# Fitting a nanobody to a Xanthomonadales dehydratase

The site on this Xanthomonadales dehydratase posed a mixed chemical problem. A helix presented acidic side chains and a histidine among leucines and alanine, with loops and a short strand nearby. A binder had to cover that nonpolar surface while leaving the polar groups with either water or a hydrogen-bonding partner.

Target sequence, possibly one domain of the protein: MEFVVGHDHPSLPGHFPGRPLVPGVLVLDHVLAAIELRHGPLGALRLPQVKFASPLLPGEAARVELEGGAPRWRFRVLRDATLIASGEVVQS

Starting nanobody (VHH): QLQLVESGGGLVQAGGSLRLSCTASGSADIMGWFRQGPGKEREFVAVIFADDGSTYYVDSVKGRFTISRDNAKNTLYLQMNSLKSEDTAVYYCAAKNHGSLTWQYWGKGTRVTVSS

All structures and changes in binding here were predicted, and none was measured. Numbering runs sequentially along each chain rather than by an antibody scheme, and residues belong to the nanobody unless marked as the target's. Each round was built on and compared with the best design so far, called the reference.

## Round 1: D to E at position 52

Changing D to E at position 52 gave higher predicted affinity. Both residues rested against target H9, but E52 also hydrogen-bonded to target H30. The extra methylene probably brought the carboxylate within reach of that histidine. Although W103 lost its packing against target E36, this became the reference.

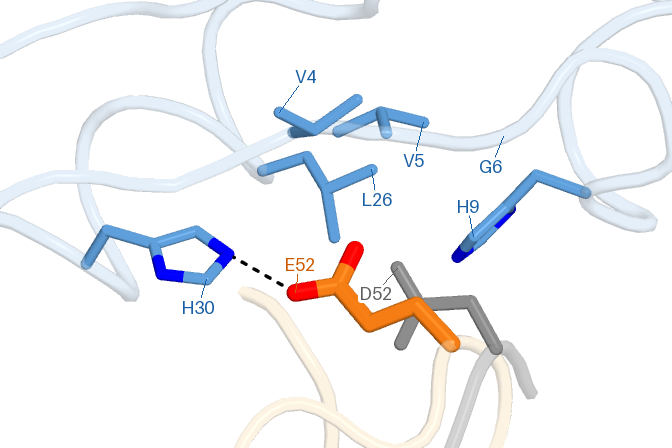
D to E at position 52, with the old side chain gray, the new one orange, and target residues including H9 and H30 blue. In every panel, a dashed line is a polar contact in that particular model; some don't hold up in repeat predictions, and the text doesn't count them.

## Round 2: D to G at position 51

Replacing D with G at position 51 was predicted to be harmless, with no clear gain. Contact with target H9 and P10 mostly disappeared, as did the hydrogen bond from Y56 to target H30. Perhaps in compensation, E52 bonded to target H9 and W103 settled against target E36. The reference stayed.

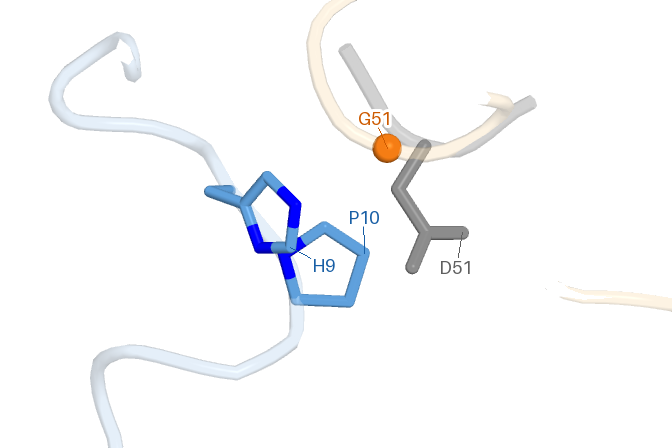
D to G at position 51, beside target H9 and P10.

## Round 3: H to K at position 98

The H to K edit at position 98 was inferior by the score. H98 had touched target L26 and hydrogen-bonded to target D29, whereas lysine only grazed target S11, V25 and D29. A positive charge near an acid was apparently no substitute for a well-placed bond, so H98 stayed.

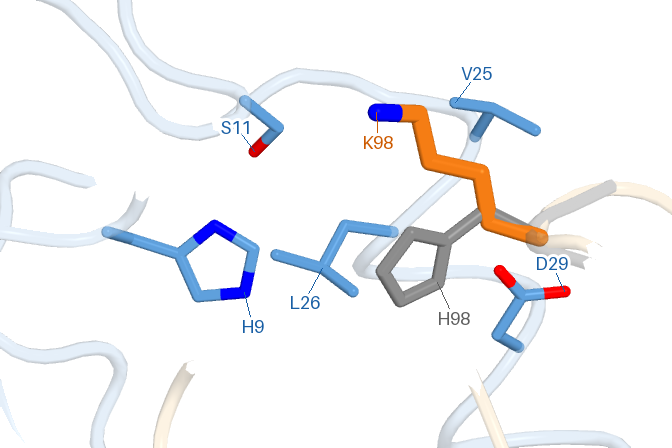
H to K at position 98, with target S11, V25, L26 and D29.

## Round 4: S to L at position 100

Predicted affinity was lower with S changed to L at position 100. Neither side chain made much contact with target D29 or L32, and other residues actually gained contacts, including L101 with target L32. The contacts did not explain the loss, and serine was retained.

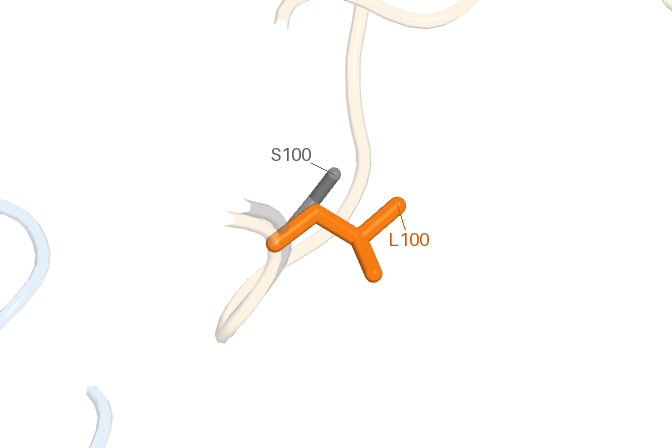
S to L at position 100, with no target residue close enough to draw.

## Round 5: T to Q at position 102

Exchanging T for Q at position 102 was predicted to be helpful. Threonine had no consistent partner, while glutamine lay against target A44. The longer side chain seemed to extend the interface onto that target loop, and it joined E52 in the reference.

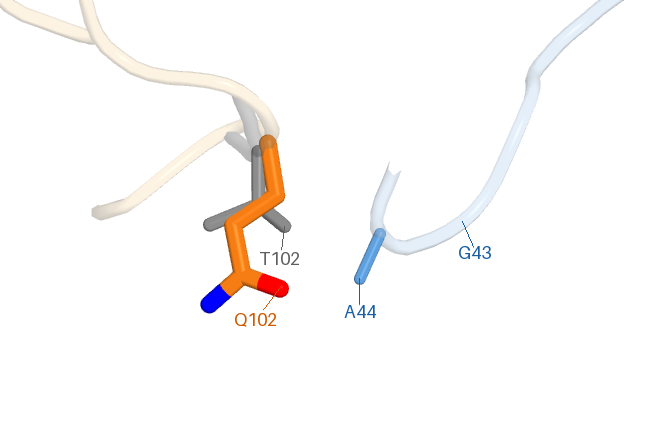
T to Q at position 102, near target G43 and A44.

## Round 6: H to T at position 98

At position 98, H to T was predicted to be harmful and was dropped. Threonine met target V25 but gave up histidine's contacts with target L26 and D29, including the hydrogen bond. Its branched side chain may have held the hydroxyl at an unsuitable angle.

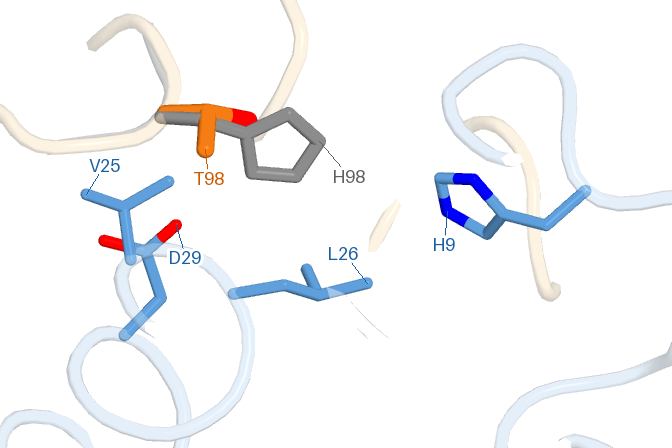
H to T at position 98, with target V25, L26 and D29.

## Round 7: Q to G at position 102

Trimming Q to G at position 102 lowered predicted affinity. The contact with target A44 vanished and nothing replaced it, supporting the idea that reach mattered here. Q102 stayed.

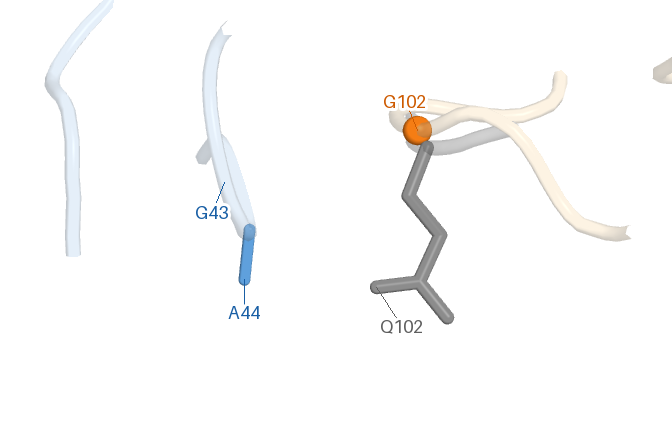
Q to G at position 102, near target G43 and A44.

## Round 8: Y to I at position 56

The Y to I edit at position 56 was predicted to be damaging. Tyrosine had spanned target M1, H30 and L37, hydrogen-bonding to the histidine. Isoleucine kept only the two nonpolar partners, presumably for lack of length and a hydroxyl. F49 also left target A33, while R42 gained contact with target P41. Y56 was kept.

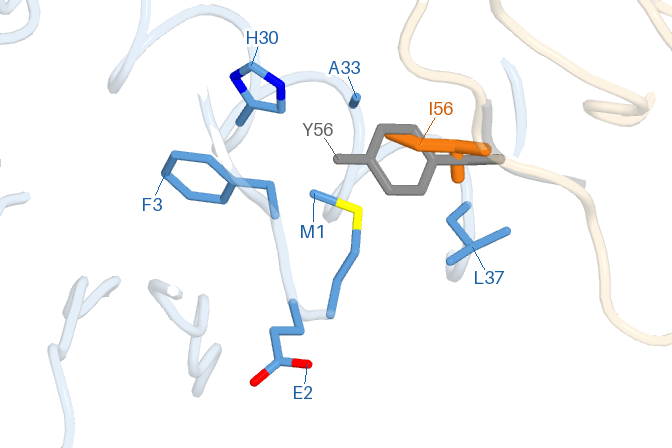
Y to I at position 56, among target M1, H30, A33 and L37.

## Round 9: H to Y at position 98

Substituting Y for H at position 98 left predicted affinity about the same. Tyrosine still covered target L26 and D29, but now touched target H9 and made its hydrogen bond there instead. It looked like an even trade, despite added contacts from F49 to target L26 and E52 to target H9. The reference kept histidine.

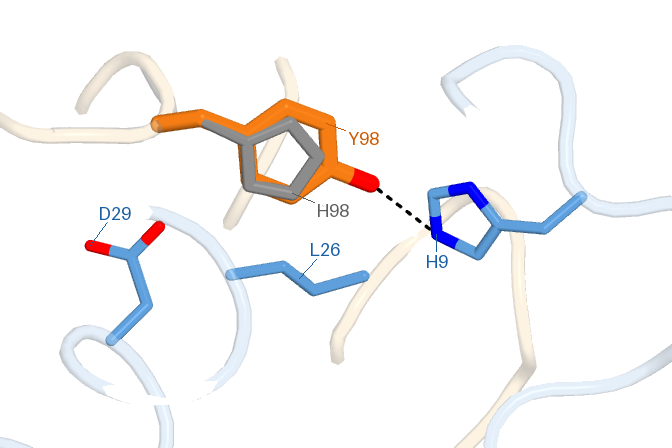
H to Y at position 98, with target H9, L26 and D29.

## Round 10: G to Q at position 99

With G changed to Q at position 99, predicted affinity was far lower. The backbone hydrogen bond to target D29 survived, glutamine reached target V25, and target L26 traded contact with H98 for F49. Such modest shifts hardly explained the penalty. The loop may have needed glycine's small size or backbone freedom, and G99 remained.

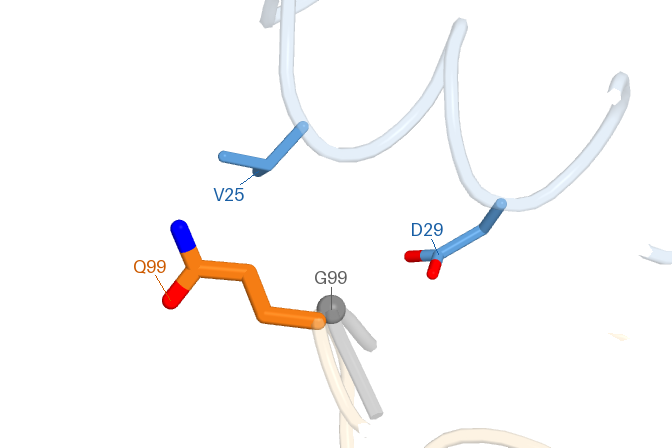
G to Q at position 99, beside target V25 and D29.

## Round 11: E to N at position 52

Going from E to N at position 52 was inferior by the score. Like the original aspartate, asparagine touched target H9 without bonding to target H30, suggesting that both were too short. A new bond from S54 to the backbone of target V4 and contact between Y56 and target F3 evidently did not compensate. E52 stayed.

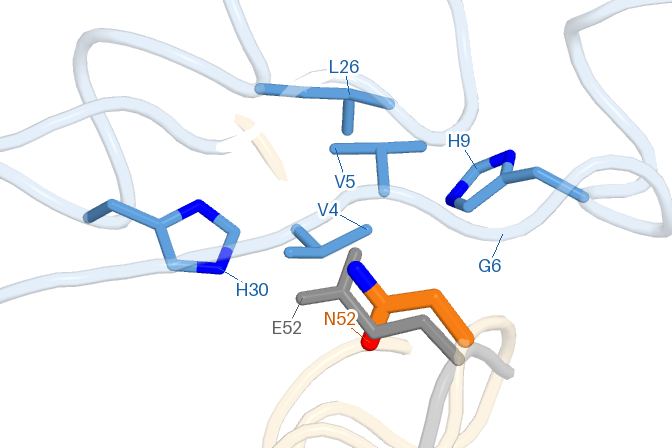
E to N at position 52, with target V4, H9 and H30.

## Round 12: H to N at position 98 and W to R at position 103

Together, H to N at position 98 and W to R at position 103 were predicted to be severely damaging. In the reference, H98 bonded to target D29 and W103 to target E36. The variant could not be placed reliably on the target, leaving no new contacts to interpret. Neither edit could be blamed individually, and both were dropped.

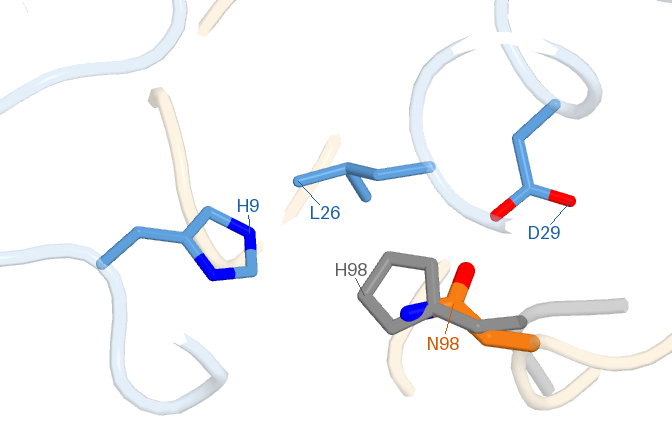
H to N at position 98, laid onto the earlier design's pose, with target H9, L26 and D29.

## Round 13: D to G at position 51 and S to T at position 54

Pairing D to G at position 51 with S to T at position 54 was predicted to be advantageous. G51 again largely withdrew from target H9 and P10. Where serine had only brushed target V4 and H30, T54 sat against the histidine, and Y56 gained target A33.

Since G51 alone had been neutral in an earlier background, threonine's added methyl was the likelier contributor, though it was never tested separately. Both edits entered the reference.

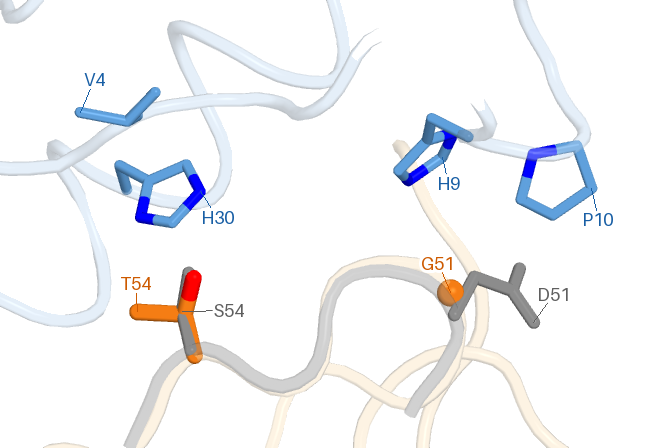
D to G at position 51 and S to T at position 54, with target V4, H9, P10 and H30.

## Round 14: M to Y at position 31 and E to G at position 52

The combination of M to Y at position 31 and E to G at position 52 was predicted to be tolerated, without improvement. Neither residue at position 31 engaged the target steadily. G52 lost the bond to target H30 and most contact with target H9, but the G51 backbone bonded to target H9 and H98 reached target V25. These gains may have offset glutamate's loss, although an effect of Y31 could not be excluded. Neither edit was kept.

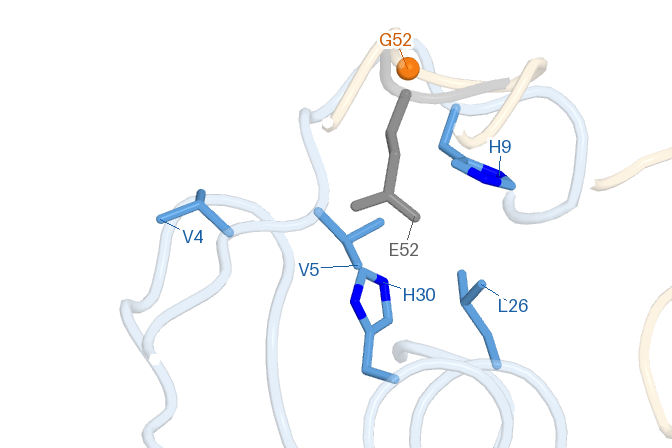
E to G at position 52, near target H9 and H30.

## Round 15: H to S at position 98

Predicted affinity was essentially unchanged by H to S at position 98. Serine lost the ring's packing but preserved the hydrogen bond to target D29, while E52 gained one to target H9. A hydrogen bond therefore seemed more important here than bulk. The reference stood.

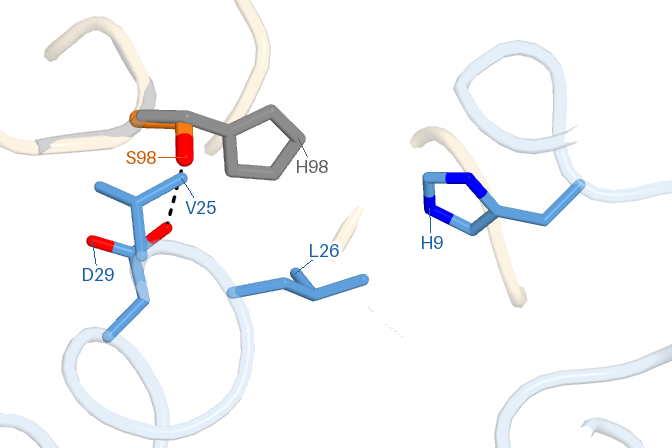
H to S at position 98, with target H9, L26 and D29.

## Round 16: K to V at position 96

Changing K to V at position 96 was far inferior by the score, and no dependable binding arrangement emerged. Lysine had only skimmed target L32 and E36, so direct contacts offered little explanation. It may have complemented the acidic helix or supported the nanobody's own loop. K96 was retained.

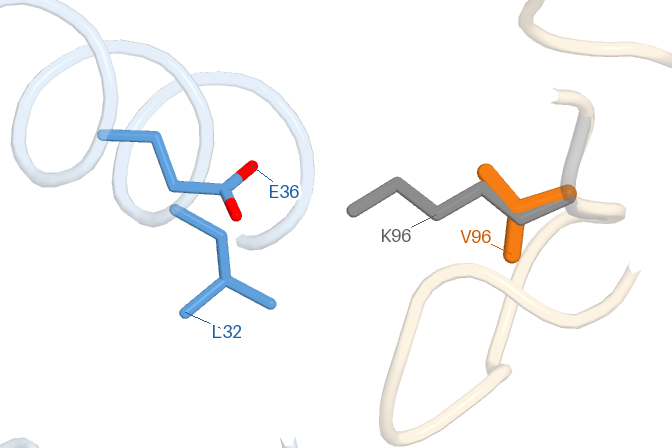
K to V at position 96, laid onto the earlier design's pose, with target L32 and E36.

## Round 17: Y to L at position 56

The Y to L edit at position 56 was predicted to be harmful. Leucine kept target M1 but lost target H30, A33 and L37. Nearby, E52 lost its packing against target H9, and T54 against target H30. As with isoleucine, an aliphatic side chain seemed unable to replace the ring and hydroxyl, so tyrosine stayed.

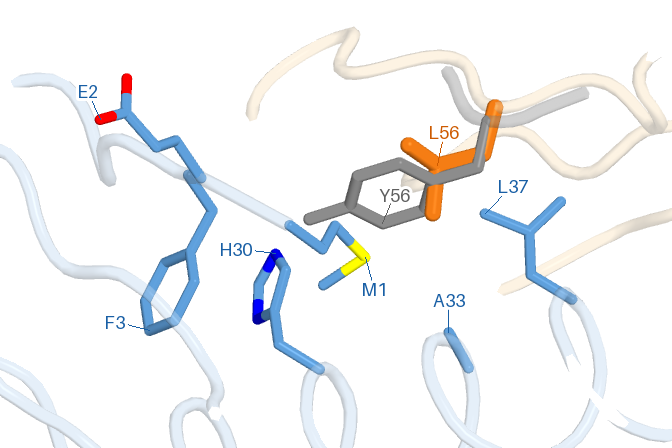
Y to L at position 56, among target M1, H30, A33 and L37.

## The resulting design and what this target wants

The best design came from round 13 and was far superior to the start by the score. It carried D to G at position 51, D to E at 52, S to T at 54 and T to Q at 102. Its interface was predicted with moderate confidence.

Final sequence: QLQLVESGGGLVQAGGSLRLSCTASGSADIMGWFRQGPGKEREFVAVIFAGEGTTYYVDSVKGRFTISRDNAKNTLYLQMNSLKSEDTAVYYCAAKNHGSLQWQYWGKGTRVTVSS

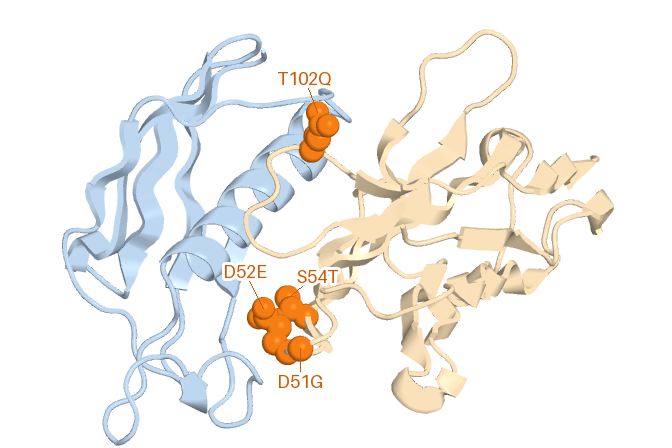
The final complex, with the target pale blue, the binder pale orange, and side chains that differ from the start as orange spheres.

The predictions favored surrounding target H30 with a tyrosine at position 56, a glutamate at 52 and, alongside G51, a threonine at 54. Near target D29, they favored glycine at 99 and a side chain at 98 that made a hydrogen bond, as H and S did to that acid and Y did to target H9. At position 102, they preferred glutamine's reach toward target A44.

I30, F34, F44, F49 and L101 supplied nonpolar contacts but were never varied, and W103, which bonded to target E36, was never changed alone. The predictions argued against I or L at 56, D or N at 52, K or T at 98, and L at 100. The heaviest penalties came from Q at 99, V at 96, and N at 98 paired with R at 103, so that loop called for the most caution, even where it hardly touched the target.